# A minibinder on the strands and loops of a NUDIX hydrolase domain

The surface covered by the binder is a stretch of β-strands with adjoining loops, where aromatic and aliphatic side chains lie among charged ones. It belongs to a NUDIX hydrolase domain-containing protein from Sinorhizobium. All structures and outcomes here are computed predictions, and none comes from an assay.

Target sequence: MSPDAQKVLIYATWRGSLLVFDEPDFPEIELQVPGGTIEPGESPEGAARREFFEETGLTLPDTATQFATRDFRYGKGDREICHRRHYFHVALEGEQRQT

Starting binder, 85 residues: MKFRVEEKKVVEEGGFVFLFMKVRDPGGRIRELEADLEPDGDVPPAVGEFLLADALNAIREQLEDLAEDAGMSPEEVEALLEELR

This is the structural model for those sequences.
Amino acid sequence: MSPDAQKVLIYATWRGSLLVFDEPDFPEIELQVPGGTIEPGESPEGAARREFFEETGLTLPDTATQFATRDFRYGKGDREICHRRHYFHVALEGEQRQT
Amino acid sequence: MKFRVEEKKVVEEGGFVFLFMKVRDPGGRIRELEADLEPDGDVPPAVGEFLLADALNAIREQLEDLAEDAGMSPEEVEALLEELR
């Protein structure tokens, strides 16, 4: 069954630290990574590159790898909703082409 | 109208984490919420901690959606999310 929505999440590390955003409006969520919804016709890798640039201003290196995929299913009314999340990791400090 | 957490467990084994939760909706139906963050290769140990946080965020998004459909108050949603930690 095809998912009702697909998202990407990018875990980018730099010198042992993870690139995260603060969310003051949601203080219980201290750790947010770049990510977003995969658009129709877009590959998970393409979406990861687009979302990473949109949120960080950085080009996602081609050394980034997807390390996990997970389906989250729940009932909504009489329907079952499935959201698929794709998880990417990249080590930024090791890139030779980040110019 | 109330959602009730009936089961919550986090299983950490090796380099992966499972989060499993059962929530009873106001109509008495059990909703299963699961997050299985199984890496395909080596990842830094700190990534495992953030994968759990991301799974909780994904569940929060689902609970917020259910709250909108079922009239669940923001306070009830927040209480459920607090039980995940």
């Amino acid at each position: 069954m095809s998912p009702d929505a697909q998202k990407v999440l990018i875990y980018a590390t730099w010198r042992g630290s993870l690139l995260v955003f603060d969310e003051p409006d949601f203080p219980e969520i201290e750790l947010q990574v770049p990510g977003g919804t995969i658009e129709p016709g877009e590959s998970p890798e393409g979406a990861a590159r687009r979302e990473f640039f949109e949120e960080t201003g950085l080009t996602l290196p081609d050394t980034a790898t997807q390390f996990a995929t997970r389906d989250f299913r729940y009932g909504k009314g009489d329907r079952e909703i499935c959201h698929r999340r794709h998880y990417f990791h990249v080590a930024l400090e090791g890139e030779q082409r980040q110019t | 109208m109330k959602f009730r957490v009936e089961e919550k467990k986090v299983v950490e084994e090796g380099g992966f984490v499972f989060l499993f939760m059962k929530v009873r909706d106001p109509g008495g139906r059990i909703r299963e919420l699961e997050a299985d963050l199984e890496p395909d290769g080596d990842v830094p140990p700190a990534v495992g901690e953030f994968l759990l946080a991301d799974a909780l965020n994904a569940i929060r998004e689902q609970l917020e959606d259910l709250a909108e459909d079922a009239g669940m108050s923001p306070e009830e949603v927040e209480a459920l999310l607090e039980e995940l930690r």

Each variant is made from the incumbent, the best design so far, and compared with it.

## The binder's first helix, first strand and connecting loop

The first variant combines D to N at position 40, in a binder loop, with D to S at position 65, in the first helix. The starting design has no reliable placement on the target, so neither aspartate has known partners. The pair comes out behind in the prediction. Placement remains uncertain, leaving no contacts to explain the result.

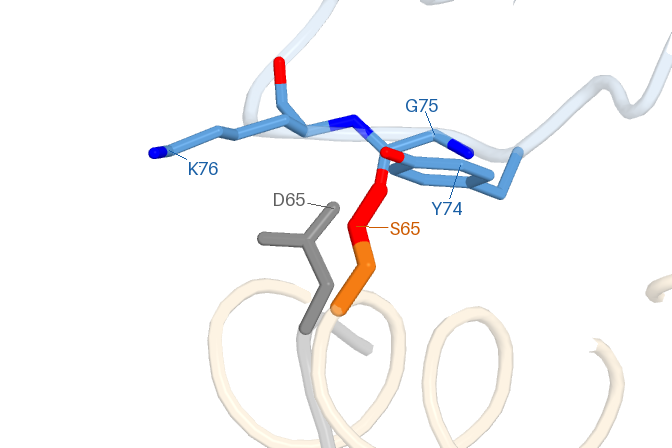
D to S at position 65 near target Y74, G75 and K76, with the old binder laid onto the new pose; close-ups show old side chains in gray, new ones in orange and target residues in blue. Throughout, dashed lines are the polar contacts of just the one model drawn; some don't hold up in repeat predictions, and the text doesn't count them.

F to V at position 50 shrinks a first-helix side chain whose partners are likewise unknown. This is predicted to be harmful. The binder still finds no dependable pose, and the cause is unclear.

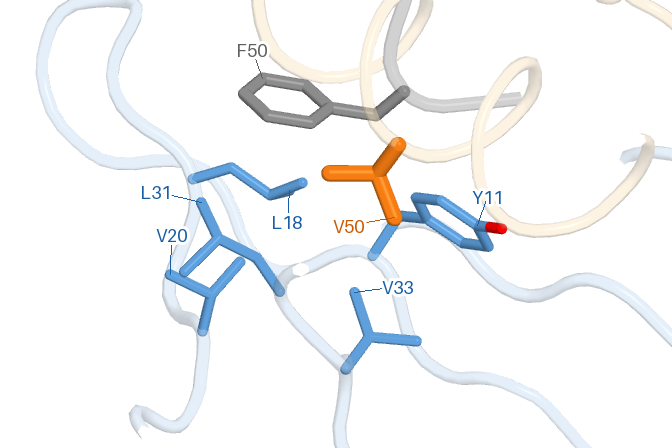
F to V at position 50, with target Y11, L18, V20, L31 and V33.

E to R at position 12 reverses a charge on the binder's first strand, again with no established contacts. The variant comes out far ahead in the prediction and becomes the incumbent. Binder R12 makes no lasting contact with the target, so the benefit is presumably indirect, perhaps through the binder's fold or overall charge.

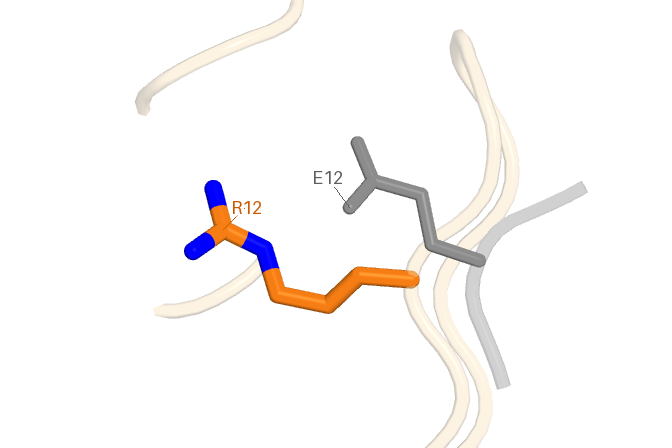
E to R at position 12, with the old binder laid onto the new pose and no target residue near enough to draw.

A to V at position 58 enlarges a first-helix residue that rests against target F72. It is predicted to strengthen binding and is carried forward. The valine reaches target R85 as well as F72, although binder N57 loses a hydrogen bond to the backbone of target L31. The branched side chain probably fills the space beside the aromatic ring more fully.

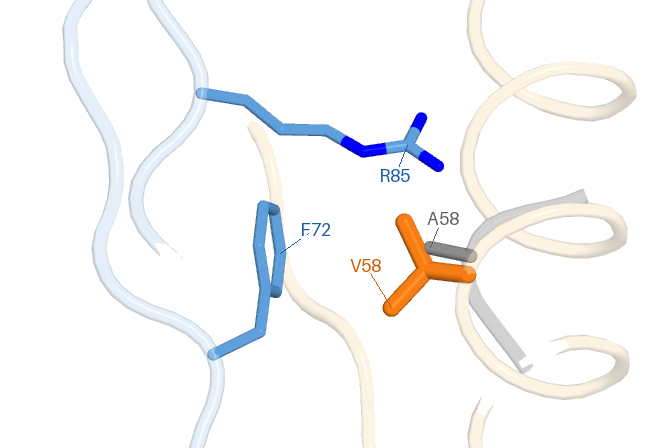
A to V at position 58, with target F72 and R85.

Back on the first strand, V to E at position 11 alters a residue with no persistent target partner. The prediction puts this variant behind. The glutamate finds no partner either, but binder E61 gains a hydrogen bond to target Y74 while binder D65 loses its hold on Y74 and its packing against target K76. Valine suits strands well, so removing it may disturb the interface through the fold.

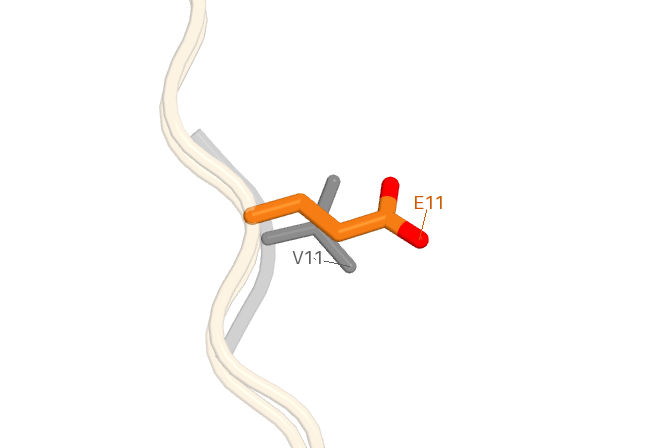
V to E at position 11, with no target residue near enough to draw.

## The target's central strands and their margins

R to Y at position 31, on the binder's third strand, comes with D to E at position 54, in the first helix. The arginine has no regular target contact; the aspartate forms a salt bridge with target R85 and lies against target Y87, hydrogen-bonding to it. Together the replacements are predicted to stabilize the complex, and both enter the incumbent.

Binder Y31 stays clear of the target, and E54 keeps the aspartate's interactions. Binder E61 gains a hydrogen bond and packing with target H83, while binder L51 eases away from target F67. The longer acid may seat the helix better, but neither replacement can be credited alone.

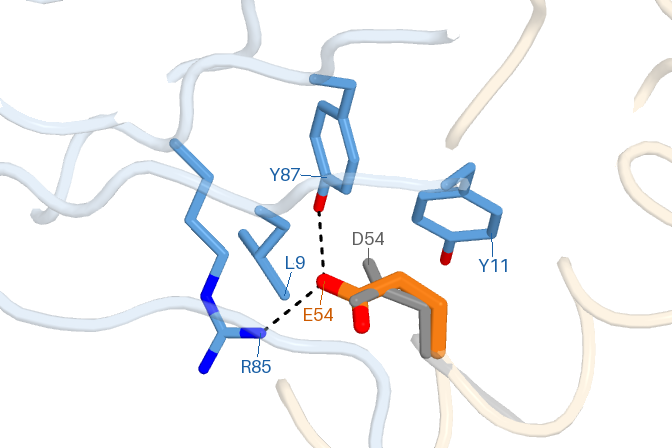
D to E at position 54, with target L9, Y11, R85 and Y87.

Further along that helix, Q to K at position 62 is paired with L to D at position 66. Both original residues lean on target Y74, and the leucine also meets target K76. This variant falls far behind in the prediction. The lysine keeps Y74 and hydrogen-bonds to the backbone of target R73, but the aspartate only grazes target G75, and binder A35, F50 and L56 lose contacts elsewhere. Losing the leucine's nonpolar cover is one plausible cause.

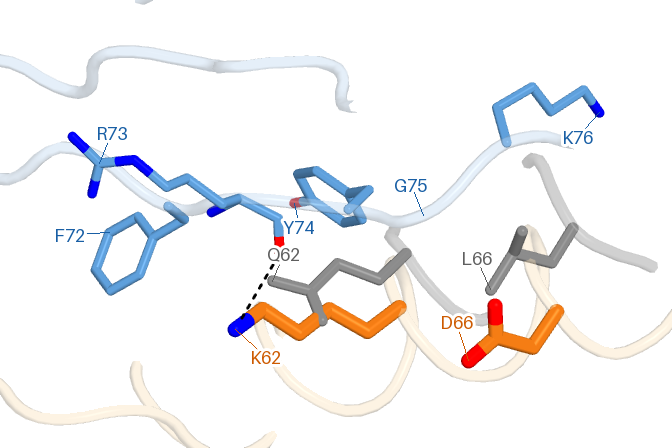
Q to K at position 62 and L to D at position 66, with target F72, R73, Y74, G75 and K76.

R to W at position 85 replaces the binder's terminal arginine, which forms a salt bridge with target E30. It is predicted to weaken binding. The tryptophan settles against target I29, while binder N57 and R60 lose hydrogen bonds to the same target loop. Nonpolar contact apparently cannot substitute for the charge pair.

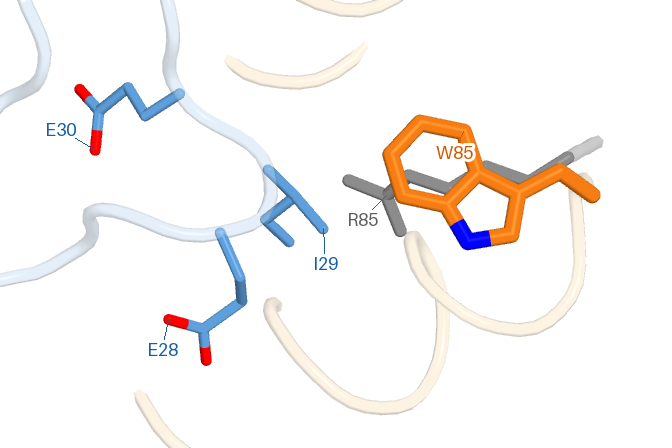
R to W at binder position 85, with target E28, I29 and E30.

L to Y at position 51 changes a first-helix residue that just brushes target Y11 and F67. The replacement is predicted to be harmless, with no clear gain, and the incumbent stays. The tyrosine is equally peripheral. Binder V43 gains contact with target H89 as binder P39 and D40 lose contacts with F67, changes that may offset each other.

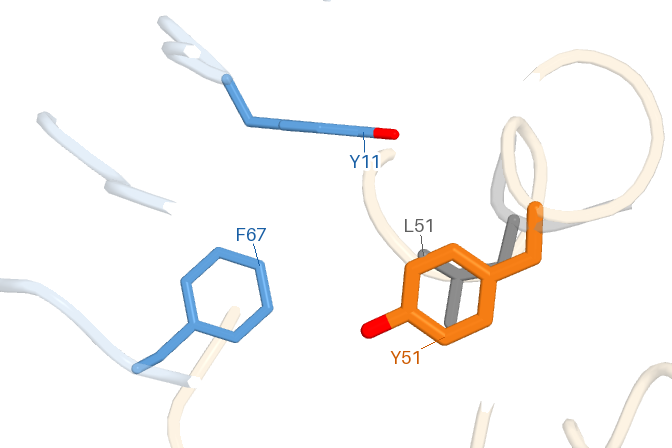
L to Y at position 51, with target Y11 and F67.

The next variant joins D to Y at position 65 with E to N at position 78, in the second helix. The aspartate nestles against target Y74 and K76, hydrogen-bonding to the first and pairing with the charge of the second. The glutamate touches the like-charged target E28. The combination is predicted to destabilize the complex.

Binder Y65 lies against target Y74, K76 and I81 without the polar bonds, N78 still touches target E28, and binder E61 leaves target H83. The lost bonds may outweigh any relief from repulsion.

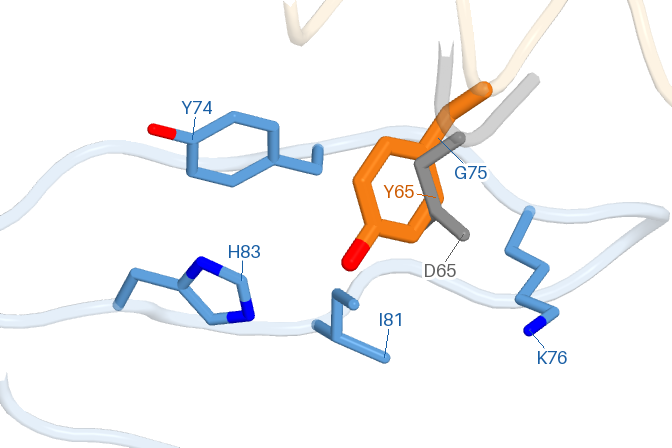
D to Y at position 65, with target Y74, G75, K76, I81 and H83.

P to I at position 44 accompanies R to M at position 85. The loop proline sits against target H89, and the arginine pairs with target E30. Predicted binding is much weaker. The isoleucine adds contact with target T13, but the methionine has no settled partner, and binder L56, N57 and R60 lose contacts with the target loop around E30. This echoes the tryptophan variant, although the isoleucine may share responsibility.

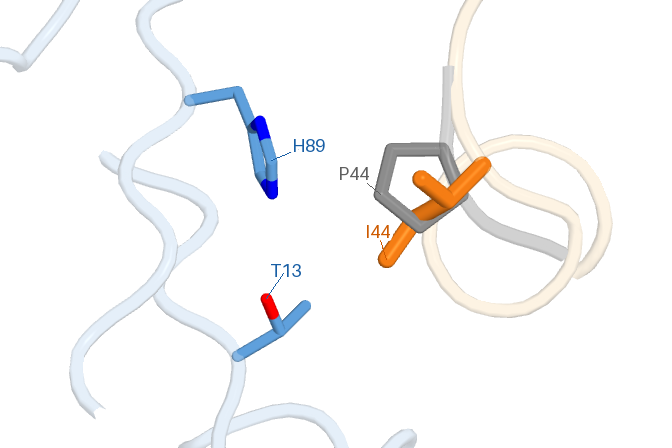
P to I at position 44, with target T13 and H89.

E to H at position 32, on the third strand, is combined with E to I at position 54. The former glutamate skims target Y74; the latter bonds to target R85 and Y87. The variant comes out far behind in the prediction.

The histidine meets target Y74 and G75, and the binder strand gains backbone hydrogen bonds to target G75 and G77. The isoleucine touches target Y11 and Y87 but cannot make the acid's bonds, and binder V47 and F50 slip off Y11. Leaving target R85 without this acidic partner is a likely cost.

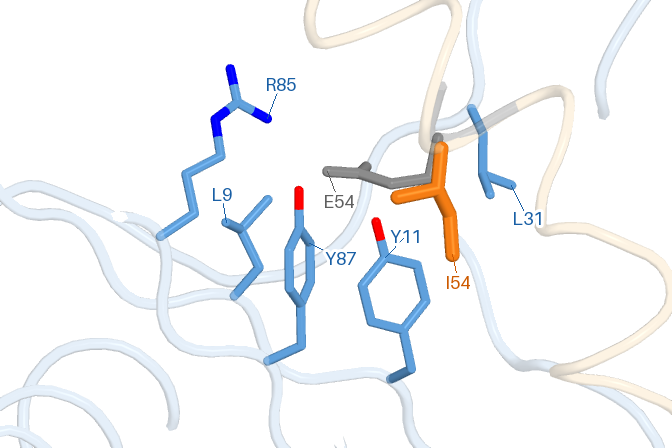
E to I at position 54, with target L9, Y11, L31, R85 and Y87.

## The target's acidic loop and hydrophobic patch

E to L at position 78 removes the binder charge beside target E28. The prediction is essentially unchanged, and the replacement is not kept. Leucine maintains the contact, while binder R60 loses its hydrogen bond to the E28 backbone. The like-charge pairing seems to cost little.

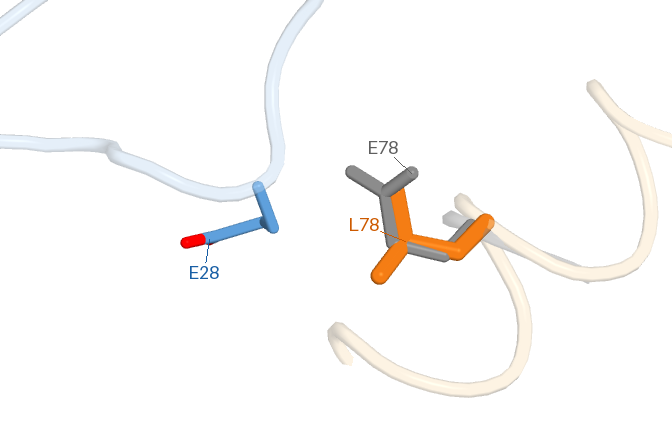
E to L at position 78, with target E28.

F to N at position 50 removes a ring that now lies among target Y11, L18, V20, L31, Q32 and V33. This variant finishes about level in the prediction, so the incumbent stands. The asparagine keeps contact with Y11 and L18 and hydrogen-bonds to Y11, which may compensate for the lost packing. Valine could not form that side-chain bond, though it was tried in a design with no reliable pose.

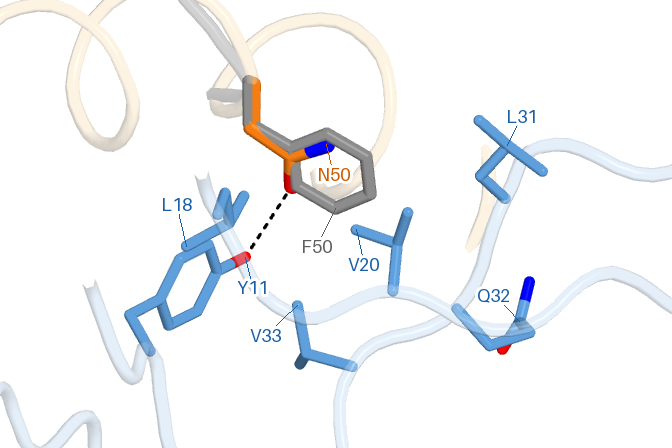
F to N at position 50, with target Y11, L18, V20, L31, Q32 and V33.

## The flanks around target Y74 and F67

E to Q at position 32 comes with L to E at position 66. The original glutamate lightly touches target Y74, while the leucine covers Y74 and K76. The pair is predicted to be harmful. The glutamine has no stable contact, binder E66 retains only Y74, and the distant salt bridge from binder R85 to target E30 disappears. Both acids tried at position 66 lose contact with K76, suggesting that leucine fits better, though neither was tested alone.

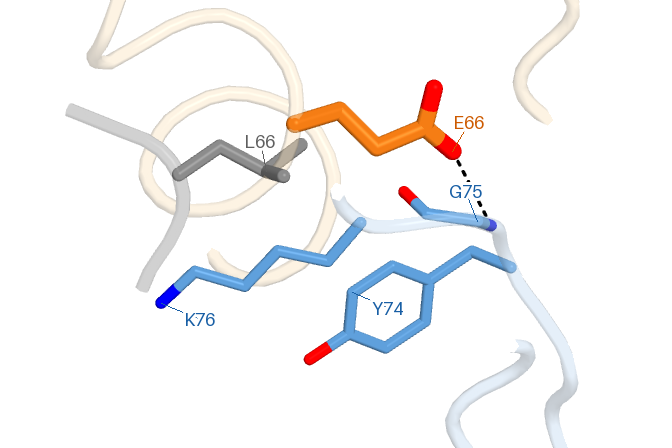
L to E at position 66, with target Y74, G75 and K76.

D to M at position 36 is made together with P to E at position 39. The third-strand aspartate holds target R70 through a salt bridge and a backbone hydrogen bond, and the loop proline rests on target F67. In the prediction, the variant comes out behind. The methionine merely brushes target R70 and F72, the glutamate finds no partner, and binder D40 loses its backbone bond to F67. Either the missing charge pair or a looser loop could be responsible.

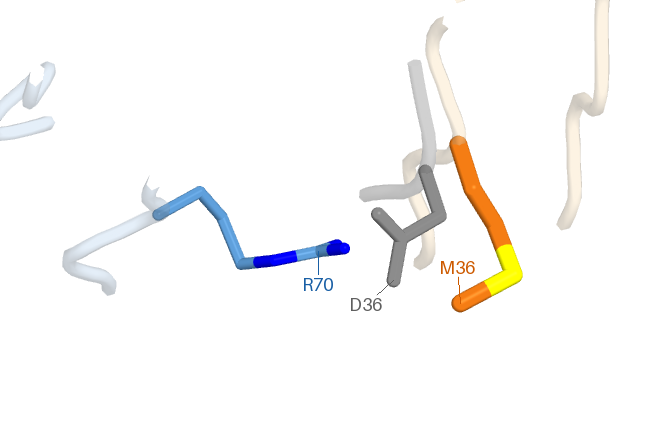
D to M at position 36, with target R70.

Q to W at position 62 puts a large ring where glutamine meets target Y74. It is predicted to destabilize the complex severely. The tryptophan spreads over target F72, R73, Y74, I81 and H83, yet binder D65 loses its hydrogen bond to Y74, and binder L66 leaves Y74 and K76. The added bulk probably displaces well-fitted neighbours.

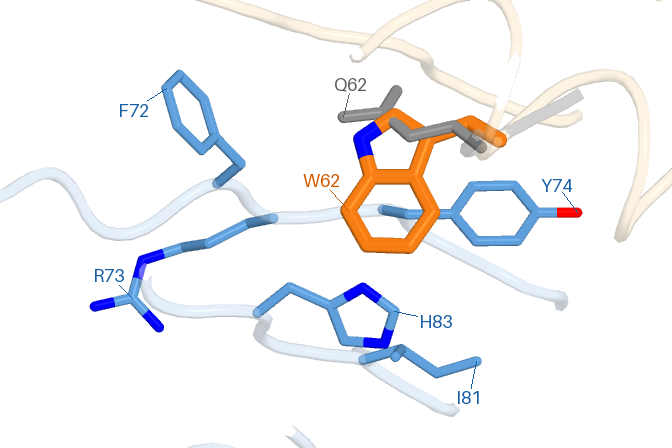
Q to W at position 62, with target F72, R73, Y74, I81 and H83.

P to A at position 44 trims the residue lying against target H89. The replacement is predicted to be neutral and is not adopted. Alanine makes only glancing contact with target T13 and H89, so the proline's packing seems dispensable.

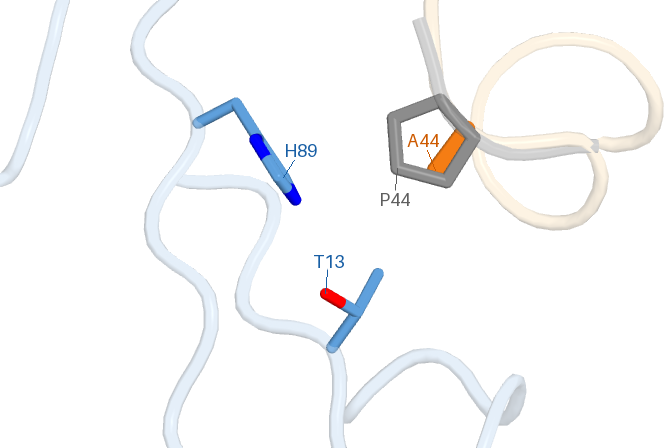
P to A at position 44, with target T13 and H89.

E to W at position 54 is coupled with D to W at position 65. These acids bond to target R85 and Y87, and to target Y74 and K76, respectively. The prediction places the variant far behind. The binder no longer has a credible pose, so new contacts cannot be assigned. Lost charge pairs and crowding are both plausible causes.

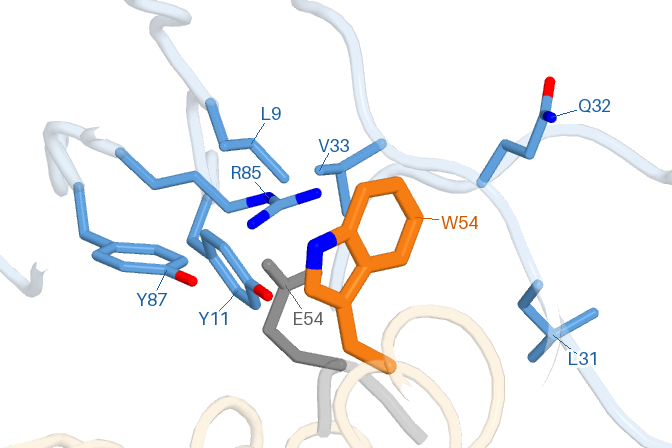
E to W at position 54, with target L9, Y11, L31, Q32, V33, R85 and Y87.

## What the target wants from a binder

The best design carries E to R at position 12, A to V at position 58, R to Y at position 31 and D to E at position 54. It comes out far ahead of the start in the prediction, with a confidently modelled interface.

Final sequence: MKFRVEEKKVVREGGFVFLFMKVRDPGGRIYELEADLEPDGDVPPAVGEFLLAEALNVIREQLEDLAEDAGMSPEEVEALLEELR

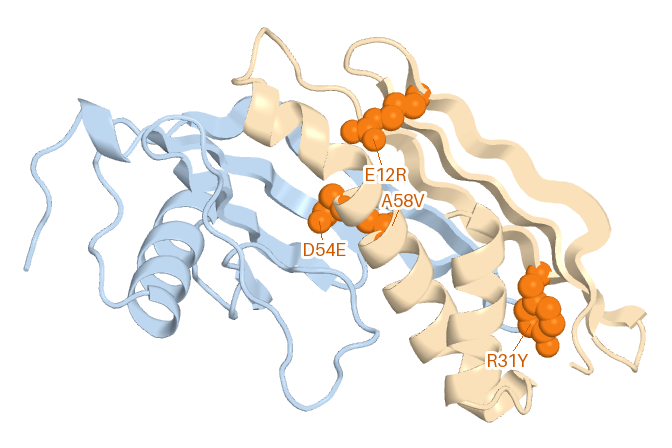
The final complex, with the target in pale blue, the binder in pale orange and side chains that differ from the start as orange spheres.

The predictions favor a helix that offers acids to the target's basic residues: binder E54 to target R85, E61 to target K7 and R85, and D65 to target K76. On the flanks, they favor binder D36 opposite target R70 and binder R85 opposite target E30. Between these charges, moderate side chains fit: valine at position 58 against target F72, with glutamine at 62 and leucine at 66 around target Y74. Support for positions 36, 54, 65 and 66 comes from paired replacements, while the role of E61 rests on its modelled contacts alone.

Binder positions 44, 50, 51 and 78 each tolerate a substitute, whereas arginine at 12 and valine at 11 are preferred despite making no lasting target contact. The predictions argue against trading salt bridges for nonpolar bulk, placing acids at position 66, or crowding target Y74 with a large ring, even when that ring touches more of the target.